Engineer: The target is the plasmid stabilization system protein ParE from Methylophilus rhizosphaerae, with this sequence: MQVIFTQGAIDDLSDLKQSLKPELWKTTKKELEDKLKFIEKNPLAQPVPLELQDINSDFRQGLTRYCRIIYEVVEDNIYIYLICNQARDLNAVFFRRMSQHKI

The starting minibinder is: MLSEKEVIKIIKKMIAEVAKELENAKDPDEAEKLVEKVIKKIRKLVKKNGAKEKIFHRYKFLLYMLLPLAKRRIREKEEAKQQ

Analyst: All structures and binding effects here are computer predictions, with none measured experimentally.

Engineer: What happens with K54->R, Y59->F and L67->A together, in the binder's third helix?

Analyst: The modelled interaction gets weaker. Arginine lies against the target's I4 and Y79 as lysine does, but phenylalanine only grazes target I103, and alanine gives up leucine's contact with target I55. Binder K71 also loses its hydrogen bond to the backbone of target D54. Thinner packing may be the cost, though no single replacement can be blamed. The starting sequence remains the working design.

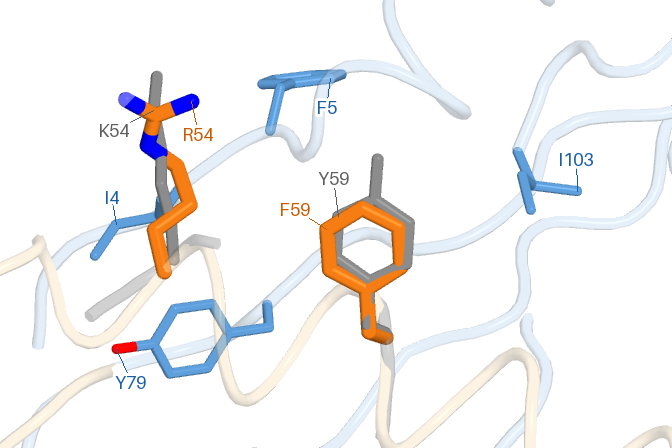
K54->R and Y59->F near target I4, Y79 and I103, with old side chains in gray, new ones in orange and target residues in blue. Only one of the repeated predictions is pictured each time, with dashes for its possible hydrogen bonds; the text follows the consensus of the predictions, so the two can differ.

Engineer: And L66->W, in the same helix?

Analyst: The modelled interaction stays about the same. Tryptophan keeps leucine's contact with target F94 and reaches M98, but binder M65 loses touch with target L52 and L90, and binder L67 with target I55. The gains and losses may cancel, and leucine stays.

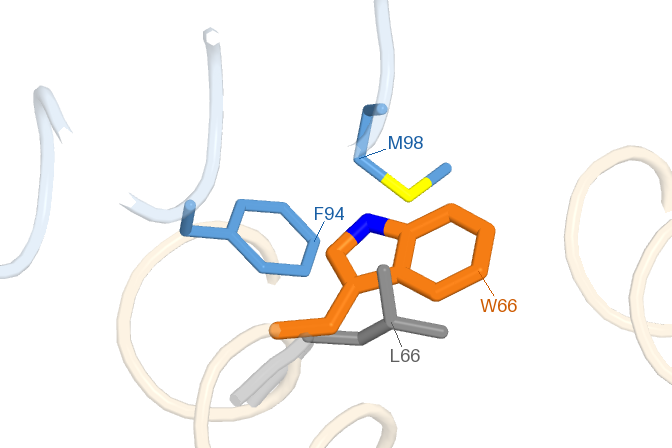
L66->W beside target F94 and M98.

Engineer: How about K60->H, L66->A and L69->M?

Analyst: That mutant has a much weaker modelled interaction and is dropped. Histidine touches target F59 but gives up lysine's salt bridge with target E72. Alanine still meets target F94, and methionine adds F95 to leucine's partners there, N91 and F94. Binder K12, R58 and Y59 also lose contacts with target I103. The missing charge pair is a plausible cause, but it is not tested alone.

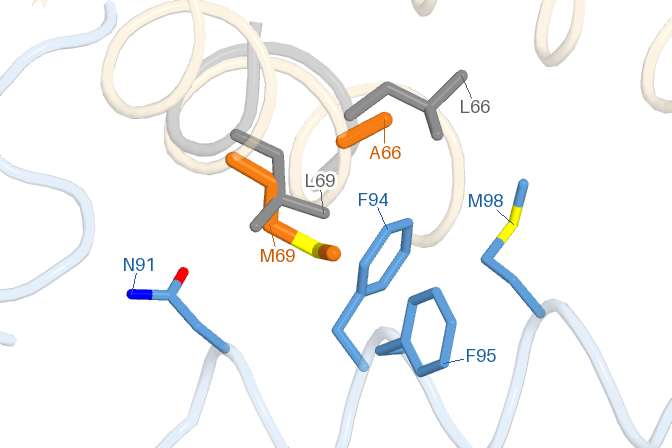
L69->M and L66->A near target N91, F94, F95 and M98.

Engineer: What does Y64->E do by itself?

Analyst: It makes the modelled interaction far weaker, so tyrosine stays. In the working design, that ring in the third helix rests against the target's I55, S57 and F59. With glutamate, the binder has no reliable placement. A charged group probably makes a poor substitute for a broad ring on this largely greasy loop.

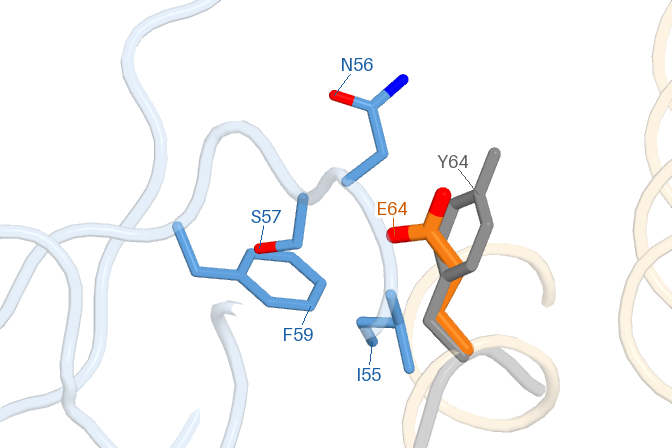
Y64->E with target I55, N56, S57 and F59.

Engineer: Suppose we combine E32->R in the second helix with Y59->L and F61->W in the third.

Analyst: The modelled interaction weakens sharply, and we keep none of them. Beforehand, binder E32 only brushes target D54, binder Y59 touches target I103, and binder F61 nestles among target F59, I70, Y81 and L82. The mutant's position is too uncertain to assign contacts. Tryptophan might crowd that hydrophobic site, but the other replacements could contribute.

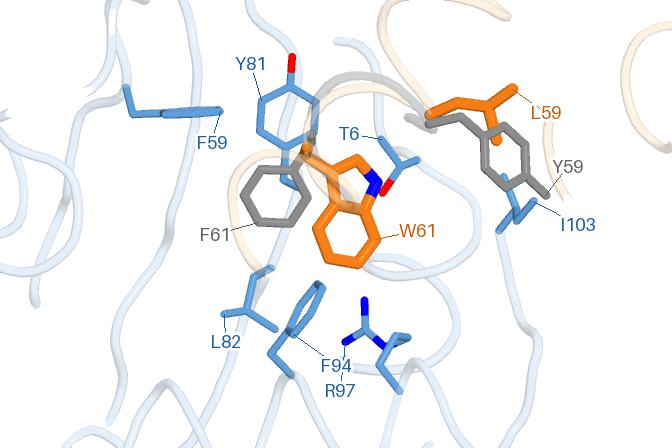
F61->W and Y59->L among target F59, Y81, L82, F94 and I103.

Engineer: What about K54->Y alone?

Analyst: A weaker modelled interaction results, so lysine stays. Its flexible chain lies along target I4 and Y79, whereas tyrosine just skims Y79. Binder M65 and L66 also lose hydrophobic contacts, and binder E53 comes near the like-charged target E75. A rigid ring seems to fit these target strands less well.

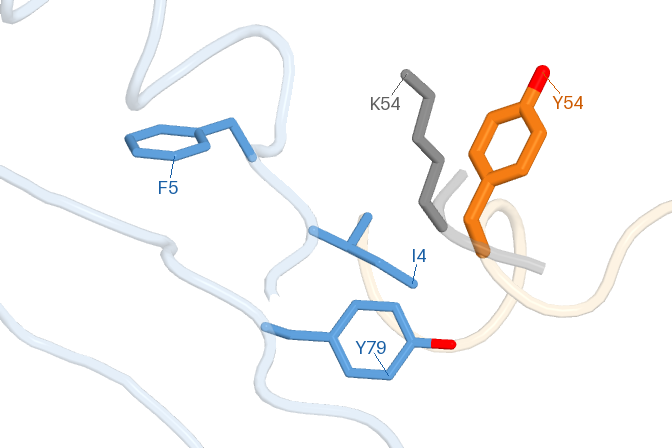
K54->Y near target I4, F5 and Y79.

Engineer: And Y64->D?

Analyst: The modelled interaction is far weaker, and the mutant is set aside. As with glutamate, no dependable complex emerges. Aspartate is shorter still, and presumably cannot replace the ring's coverage of target I55, S57 and F59.

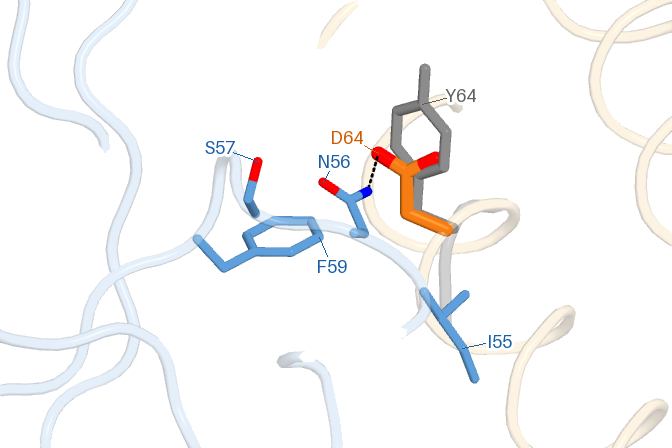
Y64->D with target I55, N56, S57 and F59.

Engineer: How does L62->I fare, in the third helix?

Analyst: The modelled interaction gets stronger, and this becomes the working design. Both side chains touch target F94 and I103, so the contacts don't explain the gain. Isoleucine branches closer to the backbone and may simply fit the space better.

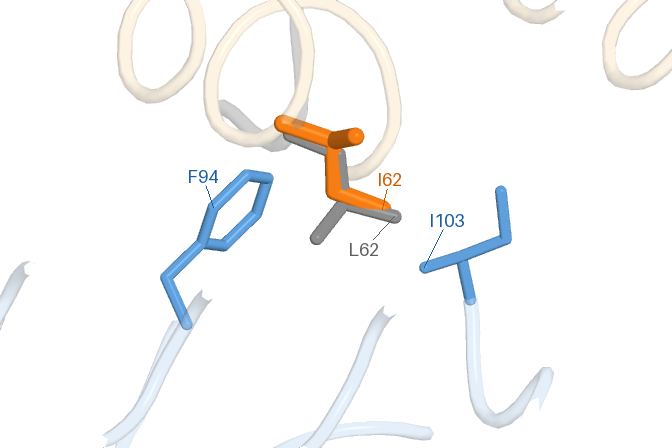
L62->I beside target F94 and I103.

Engineer: From there, what do H57->R, Y64->N and M65->R give?

Analyst: They give a much weaker modelled interaction and are discarded. In the working design, histidine meets target V74, Y79 and Y81, tyrosine covers target I55 and F59, and methionine lies among target L52, L90 and F94. The mutant has no trustworthy placement. Losing the ring and putting a charge in methionine's hydrophobic site could each hurt.

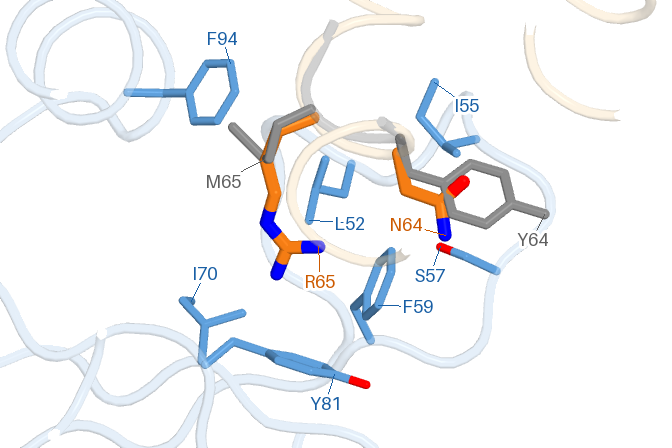
M65->R and Y64->N, overlaid on the earlier design's pose, near target L52, I55, F59 and F94.

Engineer: And F61->M, Y64->N and P68->E?

Analyst: Here the modelled interaction weakens greatly, leaving the working design unchanged. The binder's position again becomes uncertain. Phenylalanine's ring is gone from the site around target F59, I70, Y81 and L82, while tyrosine and proline, both against target I55, give way to polar residues. Every mutant so far without binder Y64 fares badly, though this one cannot apportion the damage.

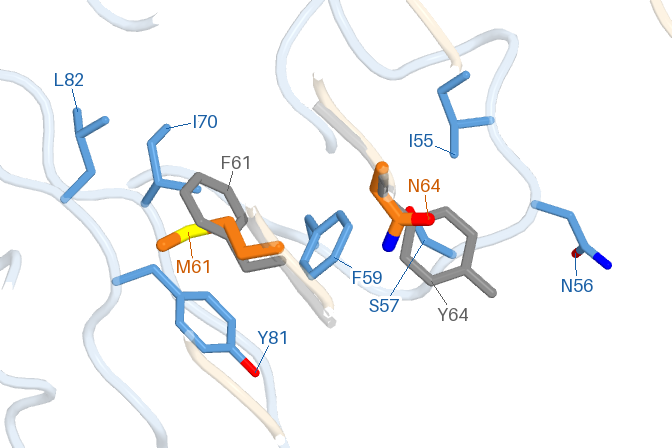
F61->M and Y64->N, overlaid on the earlier design's pose, near target I55, F59, I70, Y81 and L82.

Engineer: What happens with just P68->A?

Analyst: The modelled interaction strengthens, and alanine joins the working design. It touches target I55 as proline does, while binder L69 gains contact with target F94 and binder R75 forms a salt bridge with target D54. Proline lacks the backbone hydrogen that a helix needs, so alanine may let the third helix settle more evenly against the target.

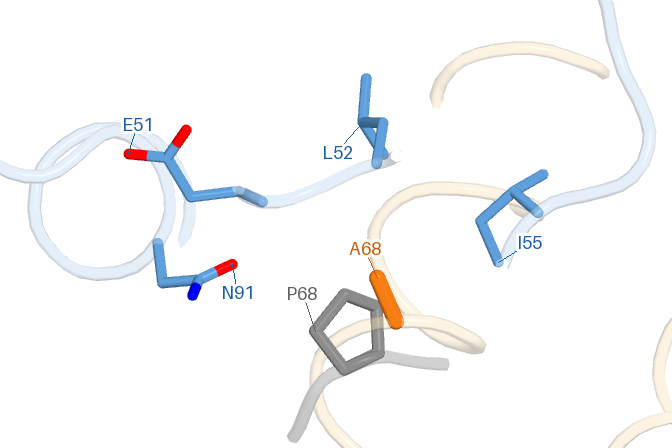
P68->A near target E51, L52, I55 and N91.

Engineer: What about reversing a charge in that helix with R58->E?

Analyst: This yields a stronger modelled interaction and is carried forward. Both residues touch target T6 and Q7, but arginine hydrogen-bonds to the backbone of target I103, and glutamate to that of Q7 and G8. Binder Y59 shifts from target I103 to H101, binder I15 picks up I103, and binder I62 loses target F94. The gain could come from the new bonds or from removing arginine near the target's basic tail.

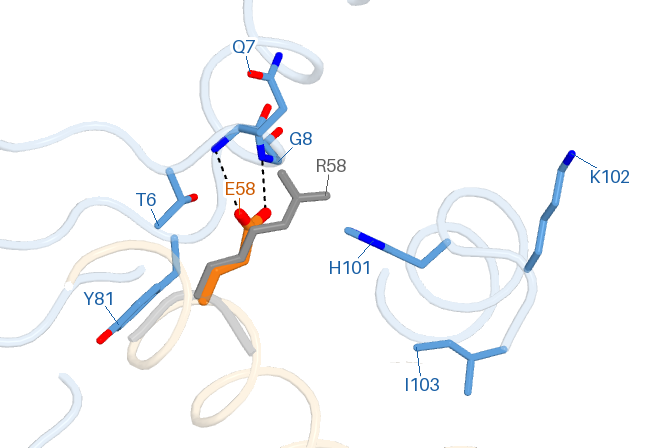
R58->E with target T6, Q7, G8, H101, K102 and I103.

Engineer: Does K12->Y, in the first helix, change anything?

Analyst: There is little change in the modelled interaction, so lysine remains. Tyrosine keeps the contact with target H101 and adds a hydrogen bond to it. That bond may do little more than replace one with water.

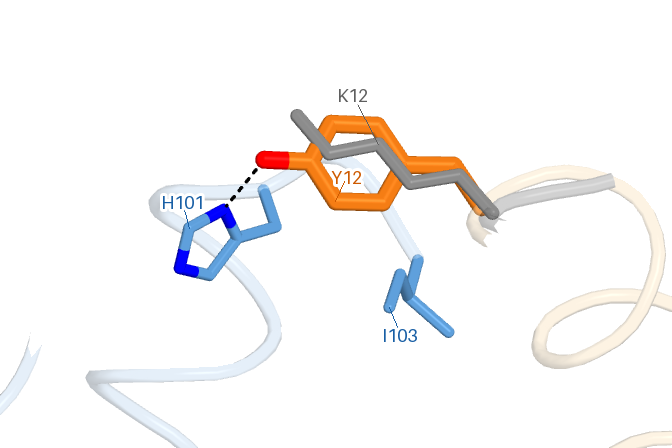
K12->Y near target H101 and I103.

Engineer: And Y59->H, back in the third helix?

Analyst: The modelled interaction holds roughly level, and we keep tyrosine. It touches and hydrogen-bonds to target H101, whereas histidine has no lasting partner. That suggests the H101 contact contributes little.

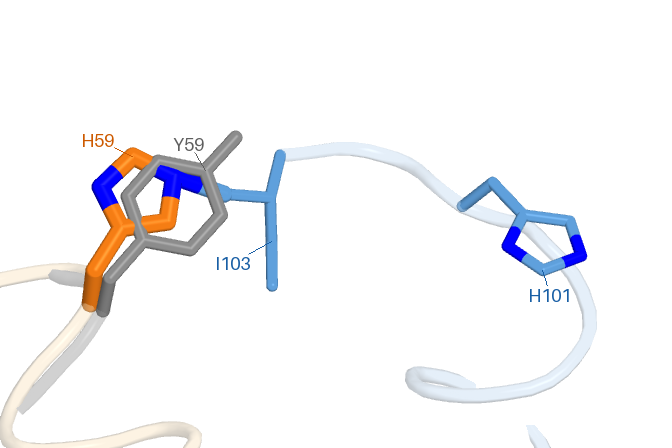
Y59->H near target H101 and I103.

Engineer: How about E58->F?

Analyst: It leaves the modelled interaction essentially unchanged, so glutamate stays. Phenylalanine lies against target T6 and G8 without glutamate's hydrogen bonds. Binder I62 regains target F94 and binder M65 regains target L90, while contacts with target H101 fade. Since an uncharged ring does about as well, the earlier gain may owe more to removing arginine than to adding an acid.

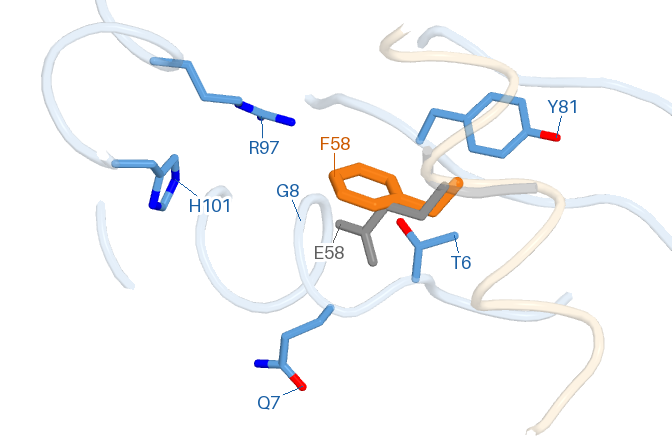
E58->F near target T6, Q7 and G8.

Engineer: What does K71->E do, further along that helix?

Analyst: The modelled interaction comes out much the same, and lysine is retained. Its hydrogen bond to the backbone of target D54 gives way to glutamate resting against target I55, while binder Y64 adjusts its contacts around target N56. This position appears to tolerate either charge.

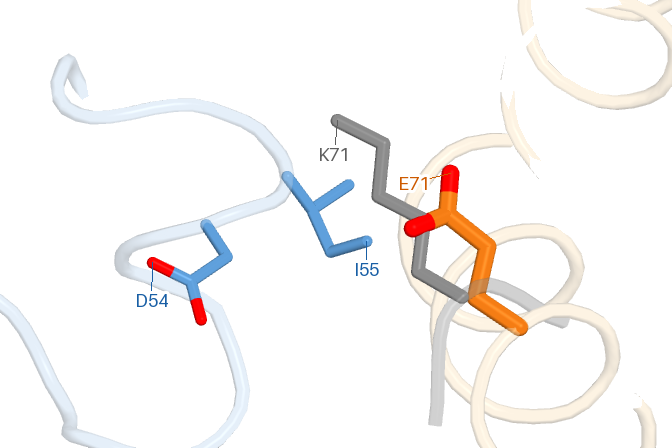
K71->E beside target D54 and I55.

Engineer: And H57->Q, K60->R and M65->F together?

Analyst: The modelled interaction gets stronger, making this the working design. Glutamine keeps histidine's contacts with target V74 and Y79 but loses Y81. Arginine preserves the salt bridge with target E72 and adds hydrogen bonds to target S57 and Y81. Where methionine now touches only target F94, phenylalanine also reaches L52, L90 and N91. Fuller packing and a richer polar network are both plausible reasons, but their shares cannot be separated.

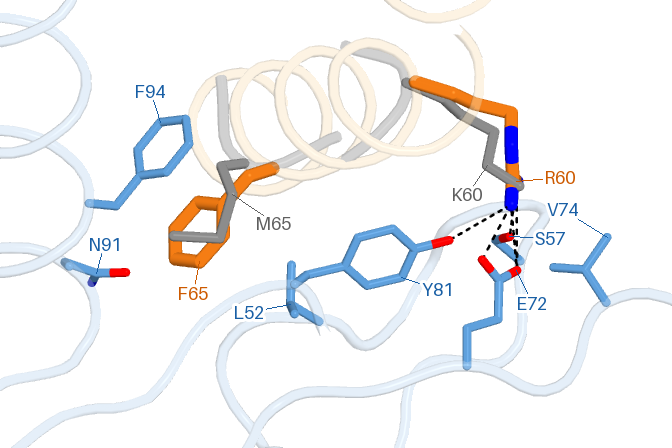
M65->F and K60->R among target L52, S57, E72, Y81, N91 and F94.

Engineer: Which design is best overall?

Analyst: That one, whose modelled interaction is far stronger than at the start. It carries H57->Q, R58->E, K60->R, L62->I, M65->F and P68->A: MLSEKEVIKIIKKMIAEVAKELENAKDPDEAEKLVEKVIKKIRKLVKKNGAKEKIFQEYRFILYFLLALAKRRIREKEEAKQQ

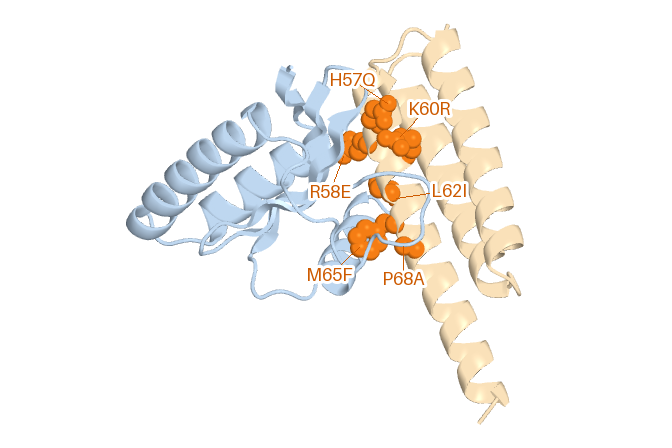
The whole final complex, with the target in pale blue, the binder in pale orange and side chains that differ from the start as orange spheres.

Engineer: So what does this target want from a binder?

Analyst: The predictions favor a helix with a hydrophobic, aromatic face. Binder Y64 has the clearest support, covering the target loop from I55 to F59. Binder F61 sits among target F59, I70, Y81 and L82, and binder F65 among target L52, L90 and F94, although both positions change only alongside others. Binder I62, L66 and L69 gather around target F94, with isoleucine preferred over leucine at 62. Alanine suits binder position 68 better than proline.

Around that face, the best design has lysine at 54 along target I4 and Y79, arginine at 60 paired with target E72, and arginine at 75 paired with target D54. Binder position 58 accepts glutamate or phenylalanine, while 12, 59 and 71 tolerate the single replacements tried.

The predictions argue against acids at binder position 64, tyrosine at 54, arginine at 58 and proline at 68. Less certainly, they discourage putting charge into the hydrophobic face or giving up the salt bridge to target E72.